The target is the RapZ C-terminal domain-containing protein from Corynebacterium, and the binder is an antibody Fv, a heavy and a light variable domain. Both the structures and the effects below are computed: each verdict rests on how a structure-prediction model rates the interface, and nothing here has been measured.

Target sequence: MKISIYSCNEKMAAFMRGEMVCLDVRGLPDPSPTCQDLFGTDPRVWDAMVTEDSRLVVGRAITAVSWALVHKTLCVFCEGGWQRSVAIAEKAAEMLRGLDDSGFLEVDVTHMEAKK

Starting design, heavy then light: VH: EVQLQESGPSLVKPSQTLSLTCSVTGDTNKYPIWSWIRKFPGNKLEYMGYILYDDKTAYHPSLKSRISITRDTSKNQHYLQLSSVTTEDTATYYCANDPGEYWGEGTLVTVSA VL: DIVLTQSPATLSVTPGDSVSLSCRASQSVRSSLHWYQQKSHESPRLLIKYAKVRLSGIPSRFSGSGSGTDFTLSINSVETEDFGMYFCQQSSSLIDTFGGGTKLEIK

The predicted pose of the binder on its target:
């Protein structure tokens, strides 16, 4: 069973809503004061978000897992699309792979913003 | 790293179609949004529109009847066409990503009889 | 259309002064507000993205603050290379808009 998770900015999400379910994570703590321009795959981005509000951050990651299981294709978005949405998408994929003892899930993650 | 360069005519007559090419080199598949922006005399910037990785487009409402943005992925190019130009379309035209970390050098297009 | 109003239109300063440039949005753009510098005969240069994230290679004397409708670009101890035009841009709506610019010039 294939699950596809995308991370993107809010402009891209406006177009993706016509094709897939989009999870809004703009309300999560902004990691940029301590993380500057670190890409959301850096574990320091997740750590900064959880340090600020672990209940909200972990809760949105769990929602992402649930929506991905139900809909198979999920977009996660924030304003800039390179930190919060990336961190949530990566954590959701990690959680999904951890649930899959038998390897029935094929979880693919695509980050629409460029890395540097 | 990405490099952008605009090319096309520097002089266009009124009522003609302005056609510009943006050539992109480097890591071209990392940026989902490619835009056209113009700067009028007097330092006013106008965001004209963009094309997404999957060819969806959005255009400034004042231009929507005259503008077309397209791309050719095999050449790493995207194109601006602006029909029915007038002297009010005289500007420096830029291509850029969004937000614009990378910009082309810009090309001045003069619309004059 | 989201209108961005930049003030002042012109700011005349001596190198070493510290300055603040204002950008106000006609409706909330949340944090999707970006700052550019443009010198004569050059393409715009992105300084700050998403209100407060400084780009690599931009001097630390540049900083951004604000959210919603009111945004500020601060330059601590202006240097001679900083003179030129400064624009804000919002990317919250489907089509971006730019402010009218602030000219930073030598007194």
């Amino acid at each position: 069973m294939k699950i596809s998770i995308y991370s993107c900015n809010e402009k891209m999400a406006a177009f993706m809503r016509g094709e897939m379910v989009c999870l809004d994570v703009r309300g999560l703590p902004d990691p940029s004061p301590t993380c500057q321009d670190l890409f959301g795959t850096d574990p320091r981005v997740w750590d900064a978000m959880v340090t600020e509000d672990s209940r909200l951050v972990v809760g949105r990651a769990i929602t992402a897992v649930s929506w991905a299981l139900v809909h198979k294709t999920l977009c996660v978005f924030c304003e800039g699309g390179w930190q919060r949405s990336v961190a949530i998408a990566e954590k959701a994929a990690e959680m999904l792979r951890g649930l899959d003892d038998s390897g029935f899930l094929e979880v693919d993650v695509t980050h629409m913003e460029a890395k540097k | 790293e990405v490099q952008l360069q605009e090319s096309g005519p520097s002089l266009v007559k009124p009522s003609q179609t302005l056609s510009l090419t943006c050539s992109v080199t480097g890591d071209t598949n990392k940026y989902p949004i490619w835009s056209w922006i113009r700067k009028f005399p007097g330092n006013k910037l106008e965001y004209m529109g963009y094309i997404l990785y999957d060819d969806k487009t959005a255009y400034h409402p004042s231009l929507k009847s005259r503008i077309s943005i397209t791309r050719d992925t095999s050449k790493n190019q995207h194109y601006l066409q602006l029909s029915s130009v007038t002297t009010e379309d005289t500007a420096t035209y830029y291509c850029a990503n969004d937000p614009g970390e990378y910009w082309g050098e810009g090309t001045l297009v003069t619309v004059s009889a | 259309d989201i209108v961005l109003t930049q003030s002042p239109a012109t700011l005349s300063v001596t190198p070493g002064d510290s300055v603040s440039l204002s950008c106000r949005a006609s409706q909330s753009v949340r944090s999707s507000l970006h700052w550019y510098q443009q010198k004569s005969h050059e393409s715009p240069r992105l300084l700050i993205k998403y209100a407060k994230v400084r780009l690599s290679g931009i001097p630390s004397r540049f900083s951004g603050s604000g959210s919603g409708t009111d945004f500020t670009l601060s330059i601590n101890s202006v240097e001679t290379e900083d003179f030129g035009m400064y624009f804000c841009q919002q990317s919250s709506s489907l089509i971006d808009t730019f402010g009218g610019g602030t000219k930073l010039e030598i007194k």

Residues are numbered sequentially along each chain. In the starting model, the heavy chain covers a target helix. Heavy Y50 and L52 rest against the target's F15, with K11 and M12 on either side, while heavy D98 and light D96 form salt bridges with K11. Farther along the helix, heavy K56 pairs with the target's E19, but heavy D54 sits near that same acid with a matching negative charge. Heavy K30 and Y31 reach the target's tail at A114 and K116. The light chain covers a different patch, where K49, Y50 and V53 gather around the target's W82. Light R30 pairs with E79 but also lies near R26, another positive charge.

Q: What happens in the mutant heavy Y31K/light L94V, with one replacement in CDR-H1 and one in CDR-L3?

A: It is about as good a predicted binder as the parent sequence, which stays in place. Heavy Y31 lies against the target's K116; K31 only grazes A114 and K115. Light V94 keeps a lighter touch on F15 than leucine had, and also brushes K11. Heavy E101 gains a salt bridge with K115, which may offset the weaker contacts.

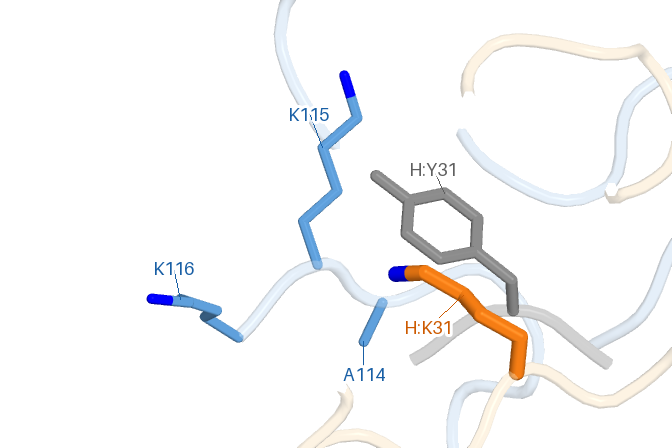
Heavy Y31K beside the target's A114, K115 and K116, with the old side chain in gray, the new one in orange and the target's residues in blue. Each close-up shows one of several predicted models, with close polar atoms joined by dashes; the text goes by what most predictions agree on, which may be fewer bonds.

Q: How does the mutant heavy P32F/light Y50N compare?

A: This is a far poorer predicted binder, and the parent sequence is kept. Heavy P32 rests on the target's M12, and light Y50 covers E79, G80 and W82. The model cannot place the mutant with confidence, so its new contacts are unknown. Asparagine has no aromatic ring to set against W82, a plausible part of the loss, but the two replacements are not separated.

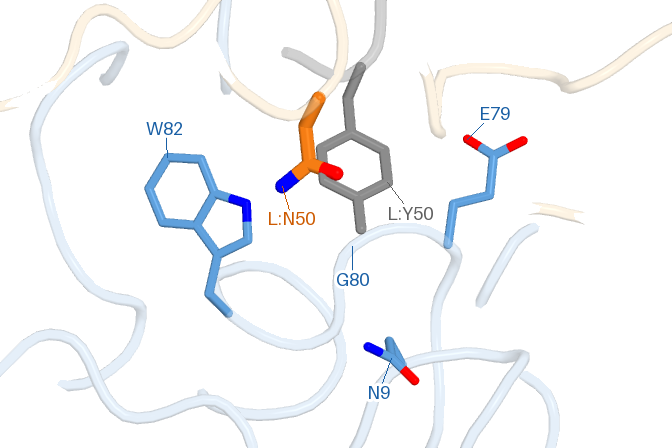
Light Y50N near the target's N9, E79, G80 and W82.

Q: Does a different basic residue in CDR-H1, together with a new one in CDR-L1, matter in heavy K30R/light S31K?

A: Predicted binding is essentially unchanged, so the parent sequence carries on. Heavy R30 stays against the target's A114, adds a backbone-to-backbone hydrogen bond there, and bonds through its side chain to the backbone of K115. Light K31 forms a salt bridge with the target's D30 and lies along E79, but it also comes near R84. That like charge may cancel some of the gain, as may lost contacts from light R30 to E79 and light V53 to D37.

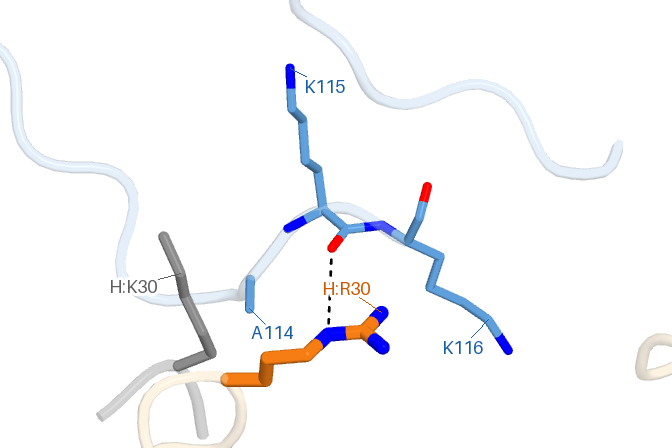
Heavy K30R beside the target's A114, K115 and K116.

Q: What do two small changes do in heavy Y50F/light S91T?

A: They leave the mutant level with the parent sequence as a predicted binder, and neither is adopted. Heavy F50 rests on the target's K11 and F15 just as tyrosine did, which suggests that the ring matters more here than the hydroxyl. Light T91 grazes E10 and K11, as serine does. Elsewhere, light Y50 loses its contact with W82 and light V53 its contact with D37.

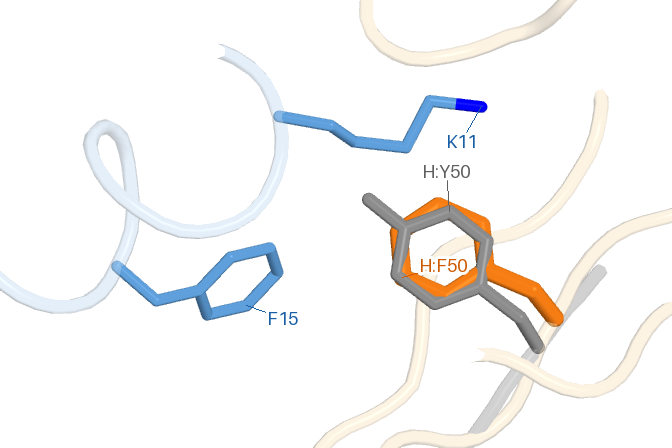
Heavy Y50F against the target's K11 and F15.

Q: What if CDR-H1 takes two acids, in heavy K30E/heavy P32E?

A: The mutant is neither a clearly better nor a clearly poorer predicted binder, and the parent sequence stays. In the parent, heavy K30 meets the target's A114 and P32 meets M12. Neither glutamate has a steady partner on the target, and the whole binder adopts a different pose. The listed contacts do not explain why the prediction holds level.

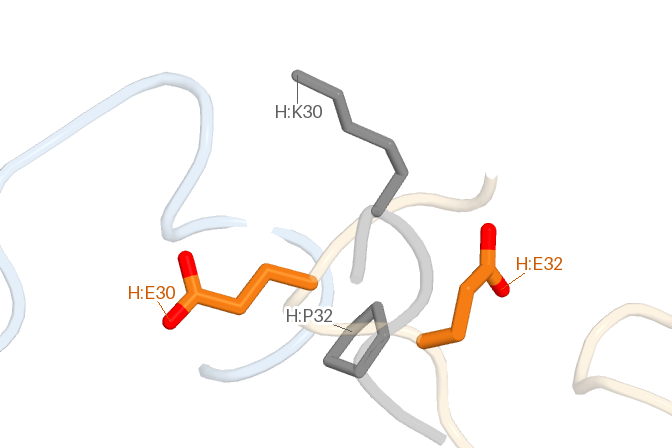
Heavy K30E and P32E with the old binder laid onto the new pose, where no target residue is close enough to be drawn.

Q: How does heavy I33L/light S92K fare, with replacements in CDR-H1 and CDR-L3?

A: It is a better predicted binder and becomes the parent sequence. The replaced residues themselves gain nothing obvious: heavy L33 touches the target's K11 more lightly than isoleucine did, and light K92 loses serine's faint contact with E10. The gains are next door. Light S31 and S32 each make a backbone hydrogen bond to E79, and the S32 side chain now bonds to E79 instead of E10. Those bonds may account for the improvement, though light R30 no longer rests on E79 and neither replacement can be credited alone.

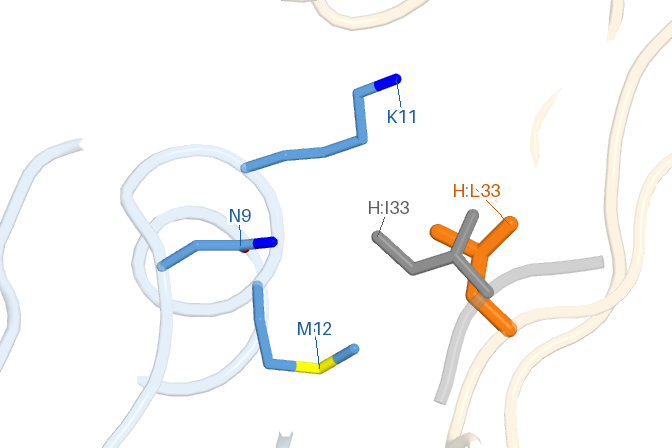
Heavy I33L near the target's N9, K11 and M12.

Q: Can CDR-L3 be reshaped with light S91G/light S93L?

A: The result is a far poorer predicted binder, so the parent sequence is retained. Both serines only brush the target's K11, and the mutant has no reliable placement from which to read new contacts. Glycine can loosen a loop and leucine adds greasy bulk beside a charged lysine; either might disturb CDR-L3, but the model does not show which.

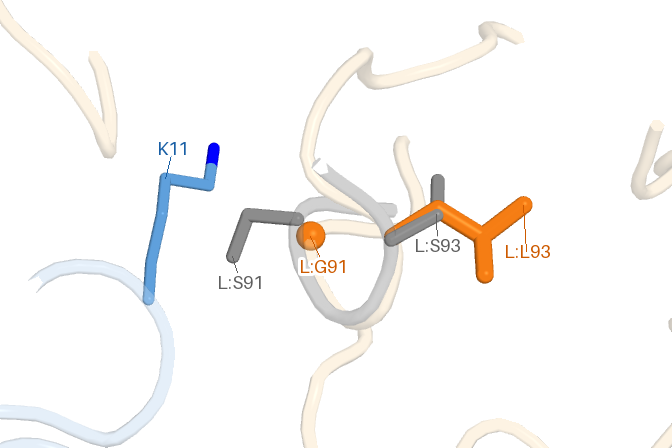
Light S91G and S93L near the target's K11.

Q: What follows from two aromatic replacements on the light chain, light S32Y/light K49F?

A: The mutant is predicted to bind far less well, and the parent sequence remains. Light S32 hydrogen-bonds to the target's E79 through both backbone and side chain, while K49, a framework residue, lies against W82. With no dependable pose for the mutant, the fate of those contacts is unknown. Tyrosine is much larger than serine and may not fit where S32 sits so close to E79.

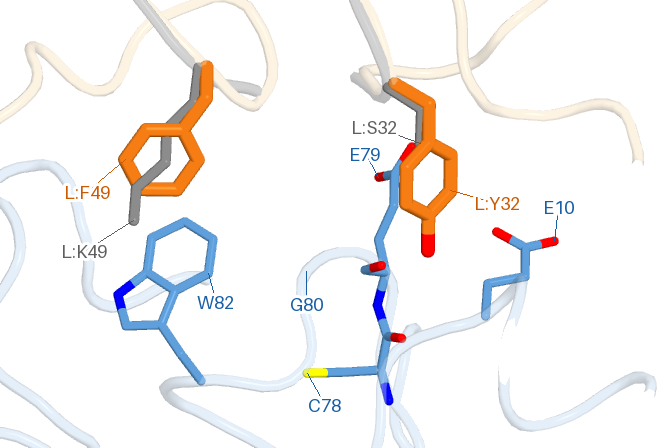
Light S32Y and K49F laid onto the earlier design's pose, near the target's E10, C78, E79, G80 and W82.

Q: What does the triple mutant heavy L33S/heavy L52D/light V53F do?

A: It is a far poorer predicted binder and is not carried forward. In the parent sequence, heavy L33 grazes the target's K11, L52 rests on M12 and F15, and light V53 sits against D37 and W82. The model finds no trustworthy arrangement for the mutant. An acid in place of L52 would face two hydrophobic residues, a likely source of trouble, although the other two replacements may contribute.

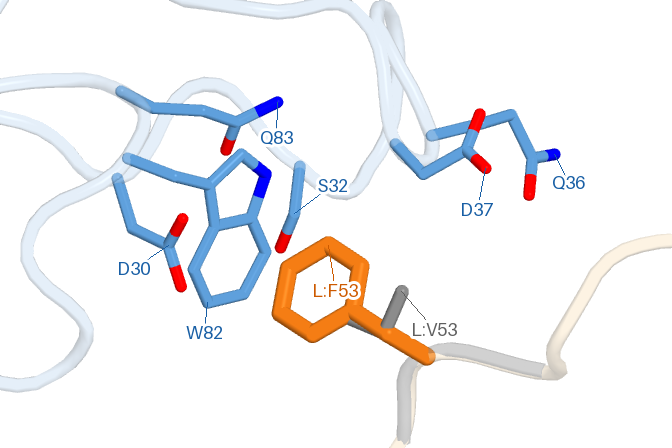
Light V53F laid onto the earlier design's pose, near the target's D30, S32, Q36, D37, W82 and Q83.

Q: And the mutant heavy P32D/heavy Y53K/light V53I?

A: Predicted binding falls sharply again, leaving the parent sequence unchanged. Heavy P32 touches the target's M12 and M112, heavy Y53 also lies on M112, and light V53 contacts D37 and W82. The mutant's pose is too uncertain to show what replaces them. Exchanging the ring of heavy Y53 for a charged chain beside a methionine may hurt, but three replacements arrive together.

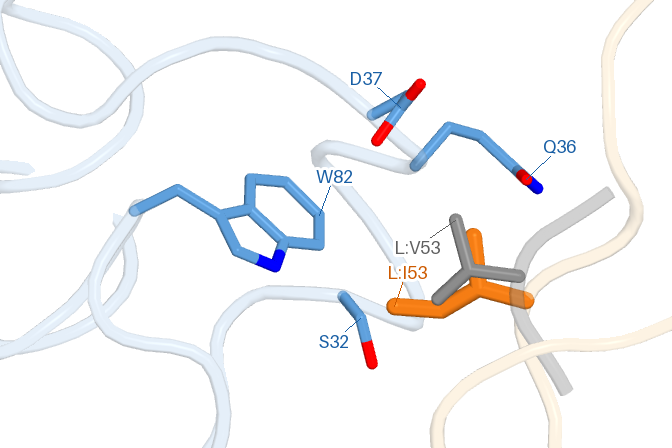
Light V53I near the target's S32, Q36, D37 and W82.

Q: What changes in heavy Y31F/heavy Y53V?

A: This mutant is a far poorer predicted binder, so the parent sequence holds. The contacts look only modestly different. Heavy F31 brushes the target's M112 as well as A114, and heavy K30 gains a backbone-to-backbone hydrogen bond with A114. Heavy V53 has only light touches on M12 and M112, where tyrosine rested firmly on M112. The smaller, ringless side chain may matter, but these contacts do not fully explain so large a drop.

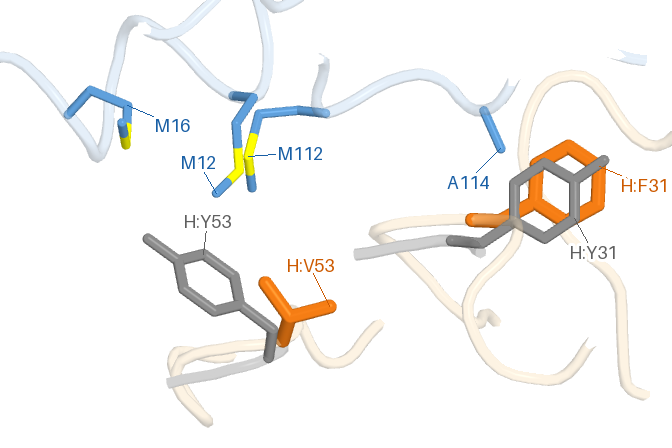
Heavy Y31F and Y53V near the target's M12, M16, M112 and A114.

Q: How does heavy Y31F fare when paired instead with a charge reversal, in heavy Y31F/heavy D54K?

A: The pair is a better predicted binder and becomes the new parent sequence. Heavy D54 sat near the target's E19, acid beside acid; K54 forms a salt bridge with it. Heavy Y53 now also reaches M16 and E19, while F31 has no steady contact. Turning a like charge into an opposite one is the most plausible reason for the gain, though the two replacements were not tested apart.

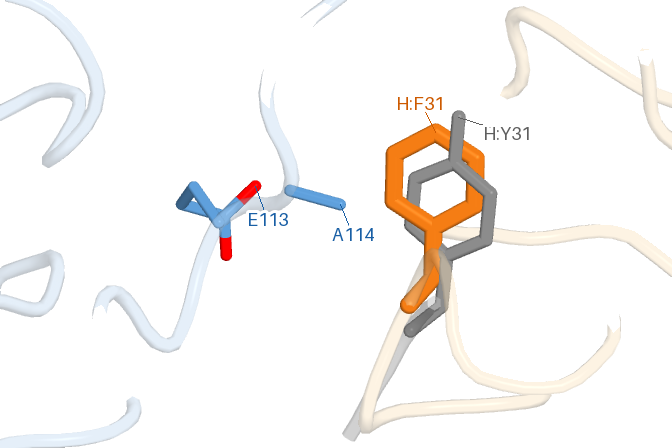
Heavy Y31F near the target's E113 and A114.

Q: What is the effect of heavy E101K/light Y50I?

A: The mutant is a poorer predicted binder, and the parent sequence stands. Heavy residue 101 has no steady contact before or after. Light I50 still meets the target's E79 and W82 but leaves G80. Nearby, the backbone hydrogen bonds from light S31 and S32 to E79 disappear, as does heavy Y53's contact with E19; light S32 gains a hydrogen bond to E10. Isoleucine's lack of an aromatic ring may weaken the patch around W82.

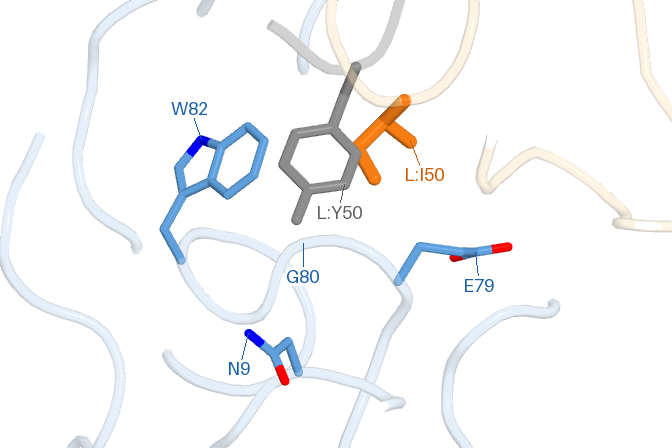
Light Y50I near the target's N9, E79, G80 and W82.

Q: What comes of heavy Y50S/light R30Q/light V53I?

A: It is a poorer predicted binder than the parent sequence, which is kept. Heavy S50 merely grazes the target's K11 and F15, where tyrosine rested on both. Light Q30 turns a like-charge approach to R26 into a hydrogen bond, and light I53 keeps W82 but loses Q36 and D37. The pose shifts: heavy L33 gains K11 and F15, and L52 gains M112, but heavy Y53 leaves M16 and E19 and the K54–E19 salt bridge breaks. Serine may simply be too small to hold the helix at heavy 50.

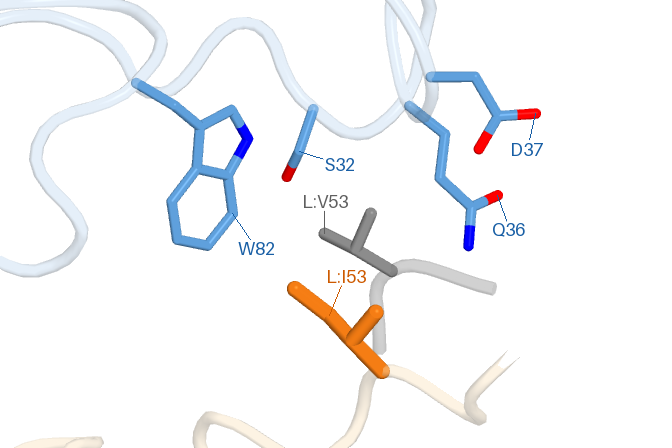
Light V53I near the target's S32, Q36, D37 and W82.

Q: Do two tryptophans help or hurt in heavy K56W/light S91W?

A: They give a far poorer predicted binder, and the parent sequence continues. On contacts alone this is surprising. Heavy W56 covers the target's F15, M16 and E19, where K56 rested on F15, and light W91 meets N9, E10 and K11, where serine only brushed K11. The one listed loss is heavy Y53's contact with E19. Removing a positive charge near that acid may count against W56, but the contacts leave most of the fall unexplained.

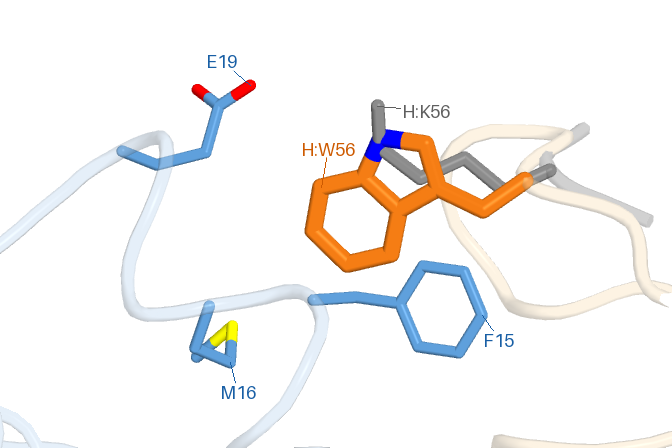
Heavy K56W beside the target's F15, M16 and E19.

Q: What does heavy K54R/light D96Y change?

A: The mutant is predicted to be a poorer binder, so K54 and D96 stay in the parent sequence. Heavy R54 preserves the salt bridge with the target's E19 and also lies along it. Light Y96 rests on K11 but cannot form D96's salt bridge. Heavy D98 loses its own salt bridge with K11, and heavy Y50 leaves K11 and F15; a new backbone hydrogen bond from light S93 to K11 does not make up the difference. Less negative charge around K11 is a reasonable explanation.

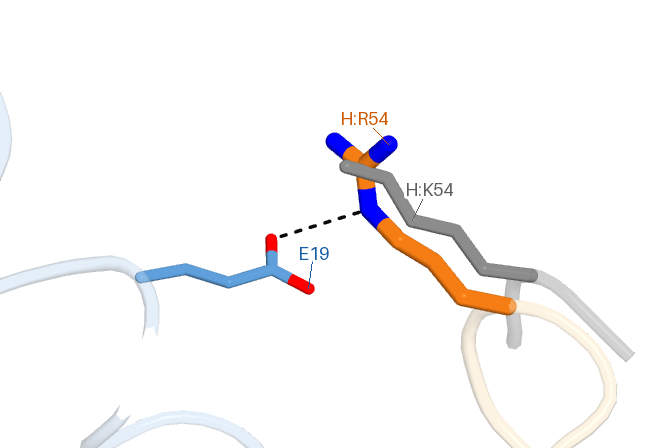
Heavy K54R beside the target's E19.

Q: What happens with three larger hydrophobic side chains on the heavy chain, in heavy L52F/heavy T57W/heavy E101I?

A: This is a better predicted binder, and all three replacements enter the parent sequence. Heavy F52 keeps the target's M12 and F15 and adds M16 and M112. Heavy W57 only brushes F15, much as threonine did. Heavy I101, at a position that had no steady contact, now rests on A114 and K116. Neighbors also gain: L33 meets M12, Y53 meets Y6, and Y102 hydrogen-bonds to the backbone of K115. Light S32 loses its backbone bond to E79. The broader hydrophobic contact probably helps, but the shares of the three replacements are unknown.

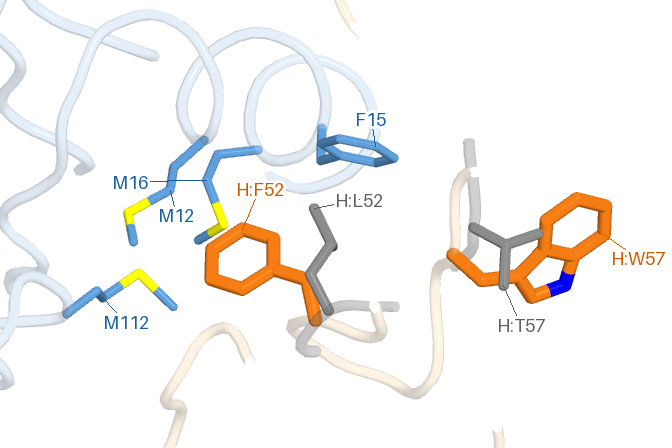
Heavy L52F and T57W near the target's M12, F15, M16 and M112.

Q: How does heavy D98H/light Y50F/light S56Y compare with that parent?

A: It is a poorer predicted binder, and the parent sequence is unchanged. Heavy H98 rests on the target's K11 but gives up the salt bridge, the likeliest reason for the decline. Light F50 keeps E79, G80 and W82, and light Y56 keeps the backbone hydrogen bond to D37. Light L94 gains a backbone bond to K11, while heavy I101 leaves A114 and the light S32 side chain loses its bond to E79.

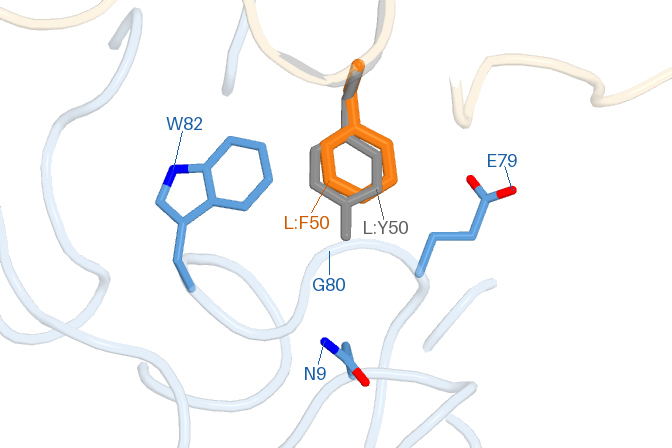
Light Y50F near the target's N9, E79, G80 and W82.

The overall best is therefore the heavy L52F/heavy T57W/heavy E101I mutant, which also carries heavy Y31F, I33L and D54K and light S92K. It is a far better predicted binder than the starting design, and its modelled interface is confident.

Final design, heavy then light: VH: EVQLQESGPSLVKPSQTLSLTCSVTGDTNKFPLWSWIRKFPGNKLEYMGYIFYKDKWAYHPSLKSRISITRDTSKNQHYLQLSSVTTEDTATYYCANDPGIYWGEGTLVTVSA VL: DIVLTQSPATLSVTPGDSVSLSCRASQSVRSSLHWYQQKSHESPRLLIKYAKVRLSGIPSRFSGSGSGTDFTLSINSVETEDFGMYFCQQSKSLIDTFGGGTKLEIK

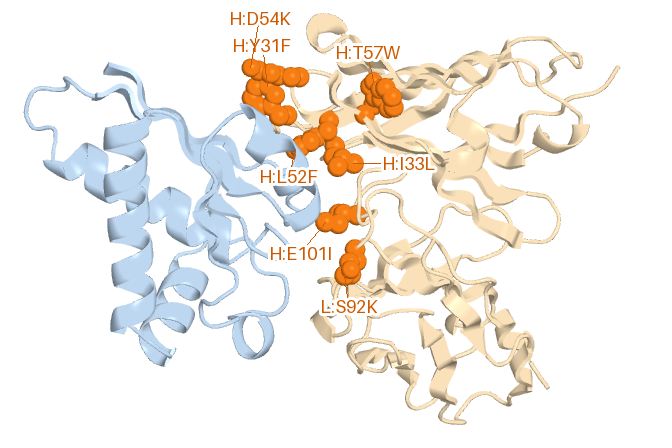
The whole final complex, with the target in pale blue, the binder in pale orange and the side chains that differ from the start as orange spheres.

What does this target want from a binder? Along its helix, the predictions favor aromatic side chains. Heavy Y50 serves K11 and F15; phenylalanine does about as well there, while serine came with a poorer result. Heavy F52 spans M12, F15, M16 and M112, and an acid at that position belonged to a failed combination. Heavy Y53 also looks worth keeping, since the mutants with lysine or valine there were both far poorer.

Charge needs matching at each end of the helix. Target E19 favors lysine at heavy 54 and 56, and the predictions give no reason to prefer arginine at 54. Target K11 favors acids at heavy 98 and light 96; mutants that lost either one were poorer, though always with other replacements present.

On the light chain, tyrosine at 50 is the safest choice beside W82: asparagine, isoleucine and phenylalanine all appeared in poorer mutants. Keeping K49 and V53 there, and a small serine at 32 near E79, is also favored, with less certainty because each was tested only in combination. At the target's tail, heavy I101 and Y102 offer useful contacts with A114, K115 and K116.

The predictions advise against acids facing the methionines and F15, unpaired like charges, and bulk added for its own sake. The tryptophans at heavy 56 and light 91 made more contacts, yet their mutant was a far poorer predicted binder.